Q: The target is a phosphoesterase from Erysipelothrix: MNILIISDIHGSHERLRDVLNTPYPYDMVVLVGDNLYHGPRNPILEDYNPQKVADQLNGLSVPVLAVRGNCDAEVDQMLLNFSMMQDYTVTNLNNITTYITHGHLLNPVDDGPKKRSRLFISGHTHIPTMNDVDGVMLFNPGSIALPKEGHPNTYGYLSGTTLTTFTLKHEVYMTSSLSYE

The starting minibinder is: MSIDDQAREFLELSKGKIEPSDFTDPEELERYKERMVNHIVALYPYIVWGKDPDDDDSISEEEREERRQRIAEFKKKLQEIRKSDEAKKYFPND

Predicted starting complex, target first:
């Protein structure tokens, strides 16, 4: 299965279009939160259009698995045709136990589910990361819209056991194998 | 549903967004509240009519103008609530 992993869209409809037009095949989209609203302190990008982002996401022909970010609320759920209000989820992607959360509500006492996962996906920081710590891959796909700390705009891609972060020009930025046990 | 009822409903539906708690500048807090109002206004025609009136070719120009006026009234009411003591209900760090 080929999985597109997108985070921190913040209403940037042109960046989302570029990512969804990736040359790499995908069977599923994972949204790591902060879809429509620009945020309390973020700049408002020239292509900010939350209505067009909602149309693009609602038009997807593949399954969407989404978690709630700090910029997401019930008013946004009224526009989106997939469930996006859960604070976290635990699932199986390509036989990989995967924990997904935006990262704005992380609680140290809940480390149990994180430790039992092979893949831990988060967003929120807008910083692409890929750190394998004690057999848990700590992965952030970065922001497609508002990258921080000098990083490019990025998205994630999981194909088999190969995890990749791509730039919006669809060039490899980071990559790793999840085959290790 | 009245404009008053809609404005309060949309603010209530927006409370789930995590609000910054460290505003040290009253001007920053007011900018935050205004940014939220502008976002809610942007979503309003899509939630109410499924489409922005300016992009809806299926309605008359008279209906289009009525919808524009409705959006303007909705925004005005949100701004009134934002500037009032009631704002604390929807912006708890106010």
């Amino acid at each position: 299965m080929n999985i597109l992993i997108i985070s921190d869209i913040h209403g940037s409809h042109e960046r989302l279009r570029d990512v969804l037009n990736t040359p790499y095949p995908y069977d599923m989209v994972v949204l790591v939160g902060d879809n429509l609203y620009h945020g309390p302190r973020n700049p408002i990008l020239e292509d900010y259009n939350p209505q067009k982002v909602a149309d693009q996401l609602n038009g997807l022909s593949v399954p969407v698995l989404a978690v709630r970010g700090n910029c997401d609320a019930e008013v946004d759920q009224m526009l989106l045709n997939f469930s996006m209000m859960q604070d976290y989820t635990v699932t199986n992607l390509n036989n990989i136990t995967t924990y997904i959360t935006h990262g704005h509500l992380l609680n140290p006492v809940d480390d149990g589910p994180k430790k039992r996962s092979r893949l831990f996906i988060s967003g929120h920081t807008h910083i692409p990361t890929m750190n394998d710590v004690d057999g848990v891959m700590l992965f952030n796909p970065g922001s497609i819209a508002l990258p921080k700390e000098g990083h490019p705009n990025t998205y994630g891609y999981l194909s088999g056991t190969t995890l990749t972060t791509f730039t919006l020009k669809h060039e490899v930025y980071m990559t790793s194998s999840l085959s290790y046990e | 549903m009245s404009i008053d009822d809609q404005a309060r409903e949309f603010l209530e539906l927006s409370k789930g967004k995590i609000e910054p708690s460290d505003f040290t500048d009253p001007e920053e807090l007011e900018r935050y509240k205004e940014r939220m109002v502008n976002h809610i206004v942007a979503l309003y025609p899509y939630i109410v009519w499924g489409k922005d009136p300016d992009d809806d070719d299926s309605i008359s120009e008279e209906e289009r103008e009525e919808r524009r006026q409705r959006i303007a009234e909705f925004k005005k009411k949100l701004q009134e609530i934002r500037k009032s003591d009631e704002a604390k209900k929807y912006f708890p760090n106010d």

A: All structures and binding effects here are computed, not measured, and may be mistaken.

Q: Binder Leu13 rests against target Glu74, Val75 and Met78, Tyr32 against target Pro40, and Arg35 hydrogen-bonds along the target's His38 to Asn42 loop. Should I expect Leu13Ile/Tyr32Leu/Arg35Leu to boost binding?

A: No, expect a decline, so the start remains the reference, the best design so far. Ile13 and Leu32 keep the old contacts, but Leu35 only touches target His38. Losing arginine's hydrogen bonds is a plausible cause.

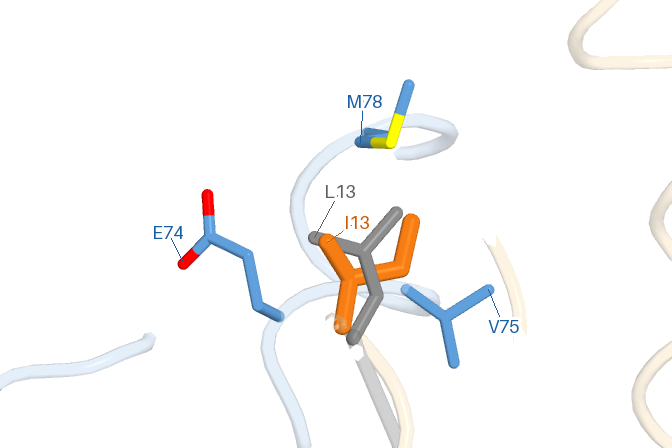
Leu13Ile, with the old side chain gray, the new one orange, and target Glu74, Val75 and Met78 blue. Dashes in these pictures mark polar contacts in a single prediction; the discussion ignores those that don't recur across predictions.

Q: Leu13His/Ala42Asn changes that same leucine, plus an alanine whose backbone hydrogen-bonds to target Gln51. Does it reduce the binder's hold?

A: Yes, the predicted hold is reduced. His13 keeps its backbone bonds but stops packing against target Val75, and Asn42 finds no stable partner. Either loss could matter.

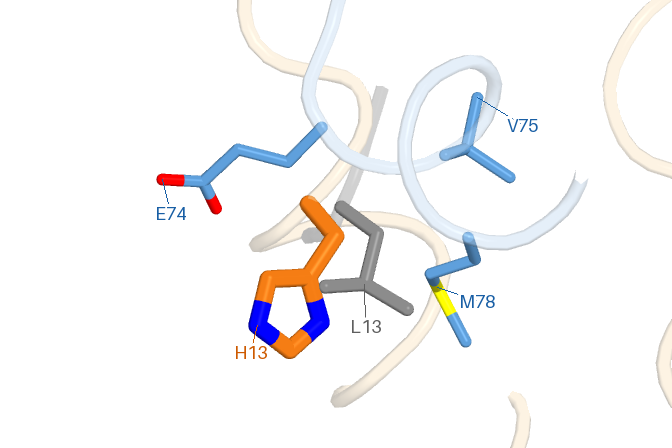
Leu13His beside target Glu74, Val75 and Met78.

Q: Binder Ile18 pairs backbones with target Asn70, and Leu43 nestles among target Pro50, Val75 and Leu79. How should Ile18Asn/Leu43Met rank?

A: Below the reference in predicted binding. Asn18 disengages, while Met43 trades target Pro50 for Asp76. The binder's loop may lose an anchor, and methionine may fit the hydrophobic patch less well.

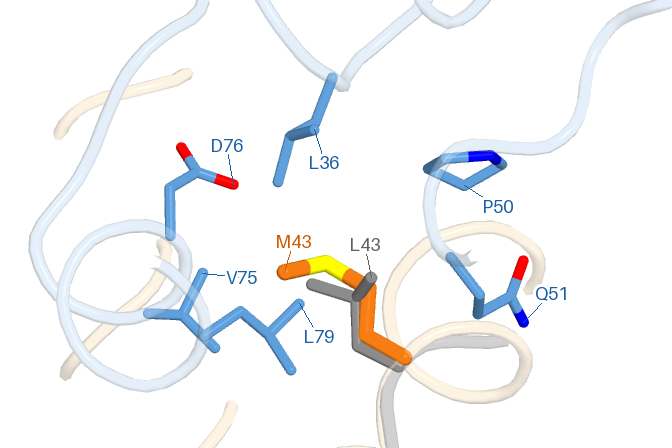
Leu43Met among target Pro50, Val75, Asp76 and Leu79.

Q: Binder Ser14 grazes target Ala73 and Val75, and Tyr46 lies against target Gln51. Does Ser14Gln/Tyr46Arg retain, exceed or fall short of the reference's binding?

A: It is predicted to retain it, and the reference stands. Gln14 stays peripheral, while Arg46 reaches target Leu79 and forms a salt bridge with target Asp55. Hydrogen bonds lost to target His38 and Tyr48 may offset those gains.

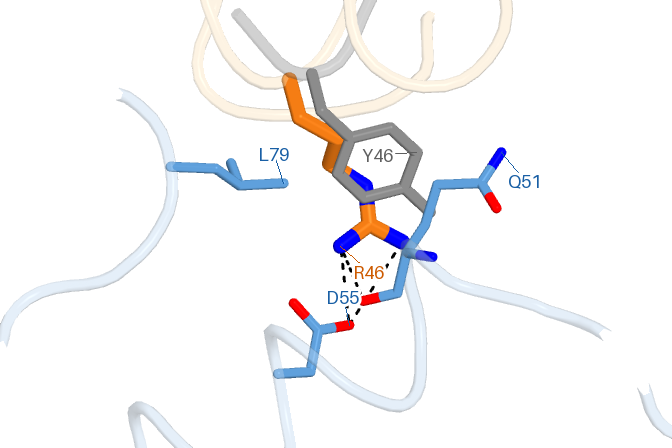
Tyr46Arg with target Gln51, Asp55 and Leu79.

Q: Binder Ile18 meets target Asn70, Asp22 forms a salt bridge with target Arg41, and Ile47 covers target Met78 and Leu79. Does Ile18Leu/Asp22Gln/Ile47Tyr make a weaker binder?

A: Yes, a far weaker one is predicted. Leu18 loses steady contact, neutral Gln22 cannot keep the salt bridge, and Tyr47 lets go of target Leu79. These losses probably add up.

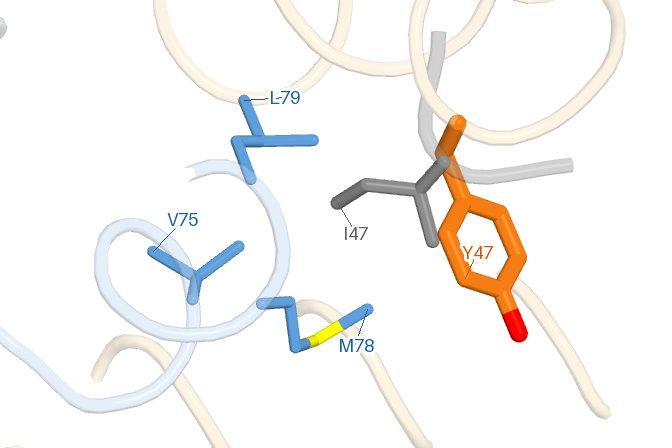
Ile47Tyr near target Val75, Met78 and Leu79.

Q: Binder Lys17 touches target Tyr37, Cys71 and Ala73 and pairs with the charge of target Asp76. Binder Met36 leans on the same tyrosine. Should I expect Lys17Ser/Met36Arg to boost binding?

A: Yes, a boost is predicted, and this candidate becomes the reference. Ser17 pairs backbones with target Asn70 and hydrogen-bonds to target His104, while Arg36 only brushes target Tyr37. A small residue may let the binder's loop settle better, though the mutations' effects cannot be separated.

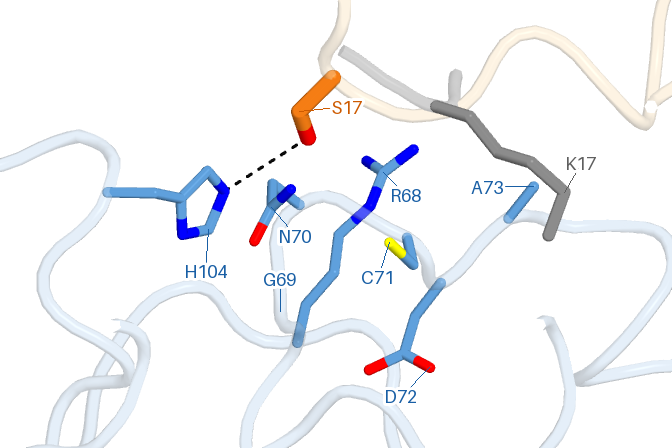
Lys17Ser beside target Asn70, Cys71, Ala73 and His104.

Q: Binder Arg35 bonds to the backbone of target Gly39, Pro40 and Asn42, and Leu43 still contacts target Pro50, Val75 and Leu79. Does Arg35Val/Leu43Tyr loosen the hold?

A: Yes, the modelled hold drops sharply. Val35 touches only target His38. Tyr43 gains a hydrogen bond to target Asp76, but binder His39 loses its own. Valine cannot replace arginine's bonds, and the bulky tyrosine may displace the histidine.

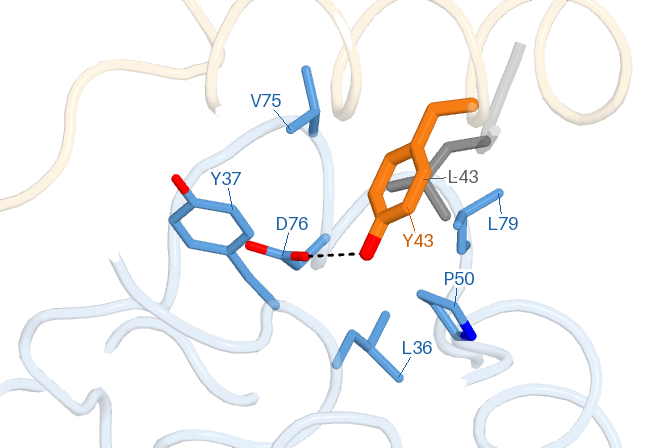
Leu43Tyr among target Leu36, Pro50, Val75, Asp76 and Leu79.

Q: Binder Phe10 touches target Val75, while His39 sits against target Leu36 and Tyr37 and bonds to target Asp76. Where does Phe10Val/His39Asn rank?

A: Far below the reference in the predictions. The binder cannot be placed reliably, so there are no new contacts to interpret. Both mutations replace rings with smaller groups, perhaps leaving gaps.

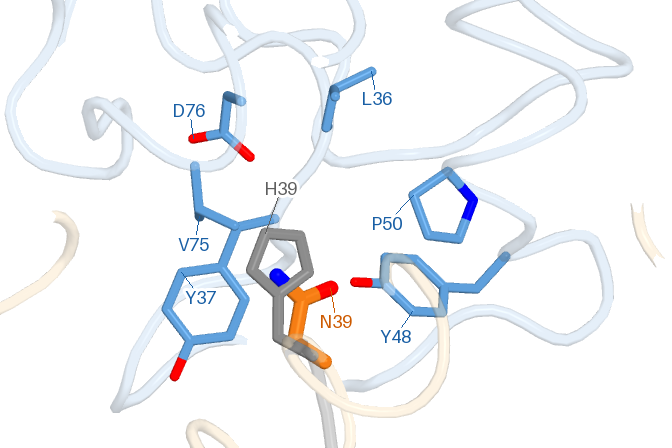
His39Asn, overlaid on the reference's pose, with target Leu36, Tyr37 and Asp76.

Q: Binder Leu13 contacts target Glu74 and Val75, Tyr32 target Pro40, and Ile47 target Met78 and Leu79. Does Leu13Tyr/Tyr32Met/Ile47Met match, exceed or fall short of the reference?

A: Its computed binding falls far short. Both methionines keep the old partners, while Tyr13 shifts its packing from target Val75 to Met78. A ring may fit poorly there, but the contacts hardly explain so large a drop.

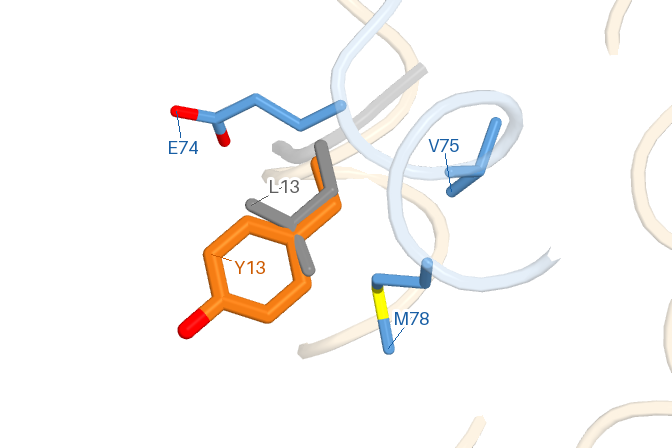
Leu13Tyr beside target Glu74, Val75 and Met78.

Q: Binder Ser14 skims target Ala73 and Val75, and Phe23 rests on target Pro40. Does Ser14Leu/Phe23Leu weaken binding?

A: No, predicted binding is about unchanged, and neither mutation is kept. Both leucines make only glancing contact. The binder's loop finds new backbone bonds to target Arg68, Asp72 and Glu74, possibly balancing losses at target Pro40, Asn70 and His104.

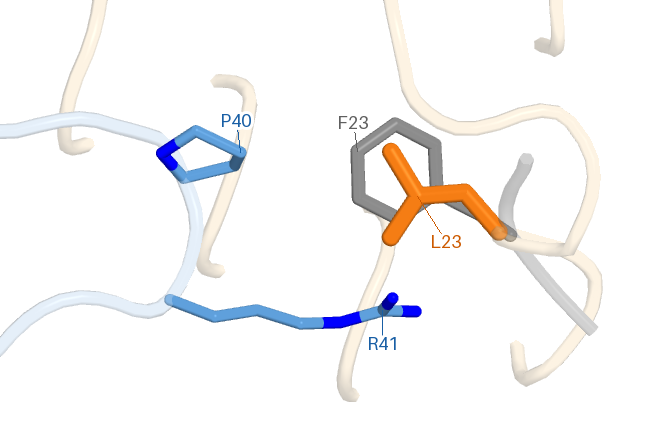
Phe23Leu near target Pro40 and Arg41.

Q: Binder Gly16 hovers by the target loop around Asn70, and Tyr46 lies against target Gln51 and Leu79. Should I expect a boost from Gly16Thr/Tyr46Arg?

A: Yes, expect one, and this becomes the reference. Thr16 packs against target Asn70 and Cys71, and Arg46 again bridges to target Asp55. Tyr46Arg brings no net gain in the earlier candidate, so threonine's added packing may matter, though the backgrounds differ.

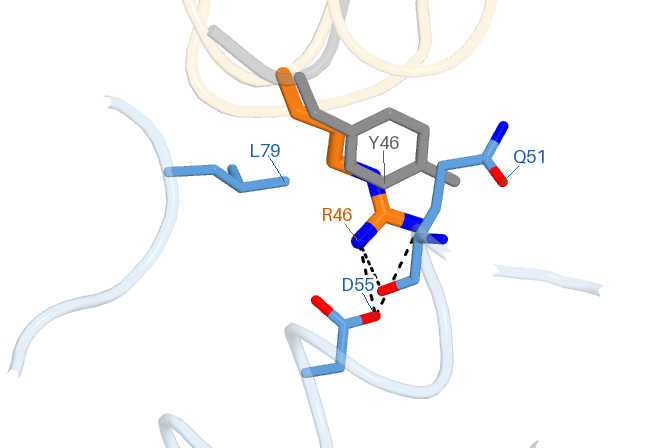
Tyr46Arg alongside target Gln51, Asp55 and Leu79.

Q: Binder Ser14 still grazes target Ala73 and Val75, and Glu66, in the binder's third helix, has no lasting target contact. Does Ser14Gly/Glu66Arg reduce the hold?

A: No, the predicted hold is essentially unaffected, and the reference stays. Gly14 remains marginal and Arg66 unengaged, which probably explains the tolerance.

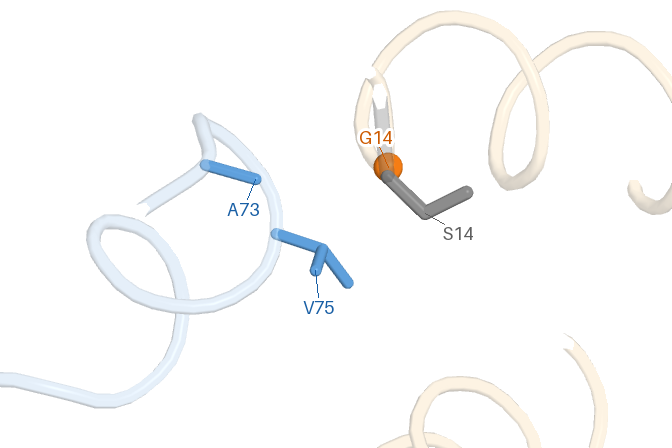
Ser14Gly near target Ala73 and Val75.

Q: Ser14Gly/Tyr32Phe/Ile47Val changes that peripheral serine, the tyrosine on target Pro40 and the isoleucine on target Met78 and Leu79. How should it rank?

A: Above the reference in predicted binding, so it takes over. The mutated positions keep their partners, while binder Ser17 regains its backbone bond to target Asn70 and binder Ile18 reaches target Pro40. Modest trimming may improve the fit, but no mutation can be credited alone.

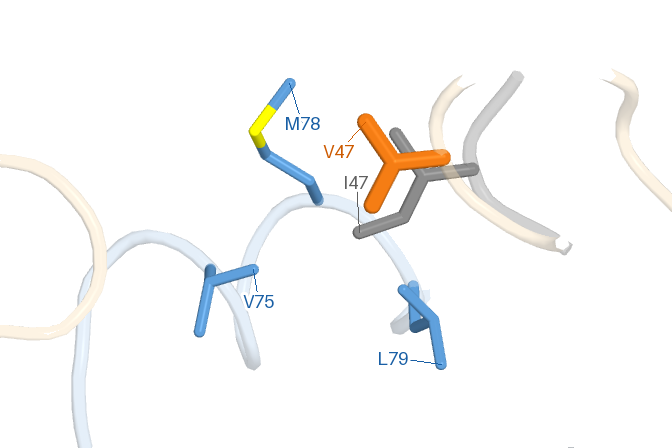
Ile47Val beside target Val75, Met78 and Leu79.

Q: Binder Leu13 lies against target Glu74, Val75 and Met78, and Phe32 against target Pro40. Does Leu13Gly/Phe32Leu retain, exceed or fall short of the reference's binding?

A: It is predicted to fall far short, and no dependable bound structure emerges. Glycine removes the side chain and may destabilize the binder's first helix, although Leu32 could contribute too.

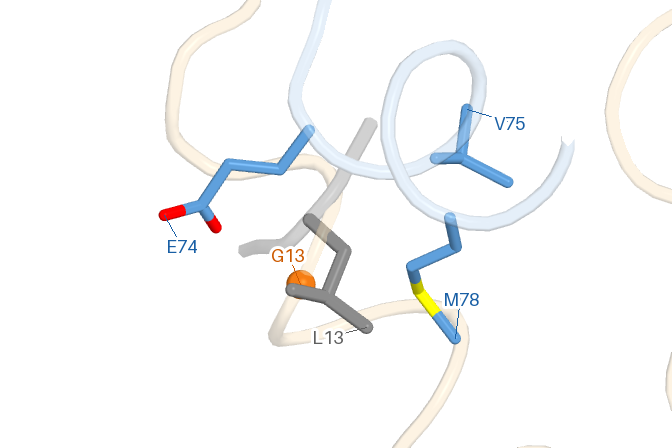
Leu13Gly, overlaid on the reference's pose, with target Glu74, Val75 and Met78.

Q: Binder Thr16 touches target Cys71, and Leu43 contacts target Pro50, Val75, Asp76 and Leu79. Does Thr16Val/Leu43Thr make a weaker binder?

A: Yes, much weaker by prediction. Val16 keeps its contact, but Thr43 loses target Pro50 and Asp76. The shorter, more polar threonine probably underfills this largely hydrophobic site.

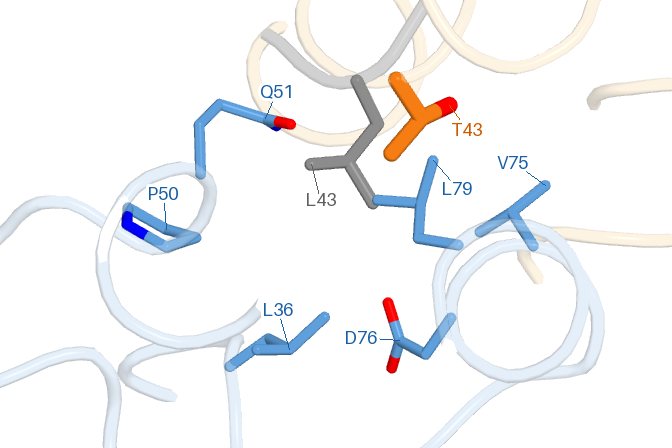
Leu43Thr among target Pro50, Val75, Asp76 and Leu79.

Q: Which design comes out best overall?

A: The one carrying Ser14Gly/Gly16Thr/Lys17Ser/Tyr32Phe/Met36Arg/Tyr46Arg/Ile47Val. It is predicted to bind far better than the start, with a confidently modelled interface.

Its sequence is: MSIDDQAREFLELGKTSIEPSDFTDPEELERFKERRVNHIVALYPRVVWGKDPDDDDSISEEEREERRQRIAEFKKKLQEIRKSDEAKKYFPND

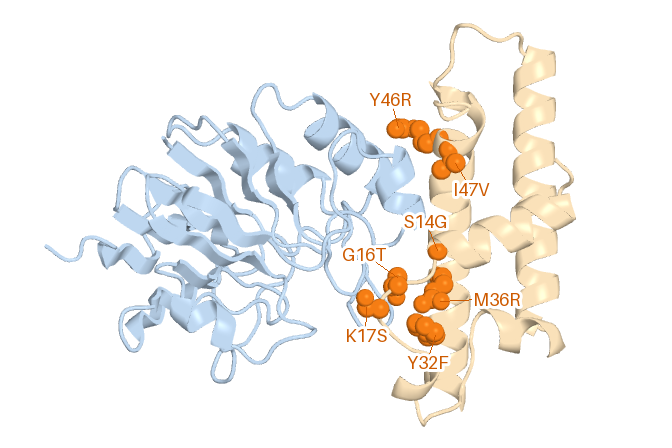
The final complex, with the target pale blue, the binder pale orange and side chains that differ from the start as orange spheres.

Q: What does this target want from a binder?

A: The predictions favor hydrophobic side chains of the proper size over target Val75, Met78 and Leu79, supplied by binder Phe10, Leu13, Leu43 and Val47. Binder Ile18, Phe23 and Phe32 similarly cover target Pro40.

Around that packing, they favor specific polar partners: binder Arg35 for the backbone of target Gly39, Pro40 and Asn42, binder His39 for target Asp76, and possibly binder Arg46 for target Asp55. Small residues, binder Thr16 and Ser17, suit the target loop at Asn70 and Cys71. Binder position 14 tolerates varied side chains.

Because the mutations come in groups, the warnings are inferences. The predictions argue against replacing binder Leu13, Ile18 or Leu43, even with similar residues, shrinking Phe10 and His39 together, putting a short hydrophobic side chain at 35, or lengthening the one at 47.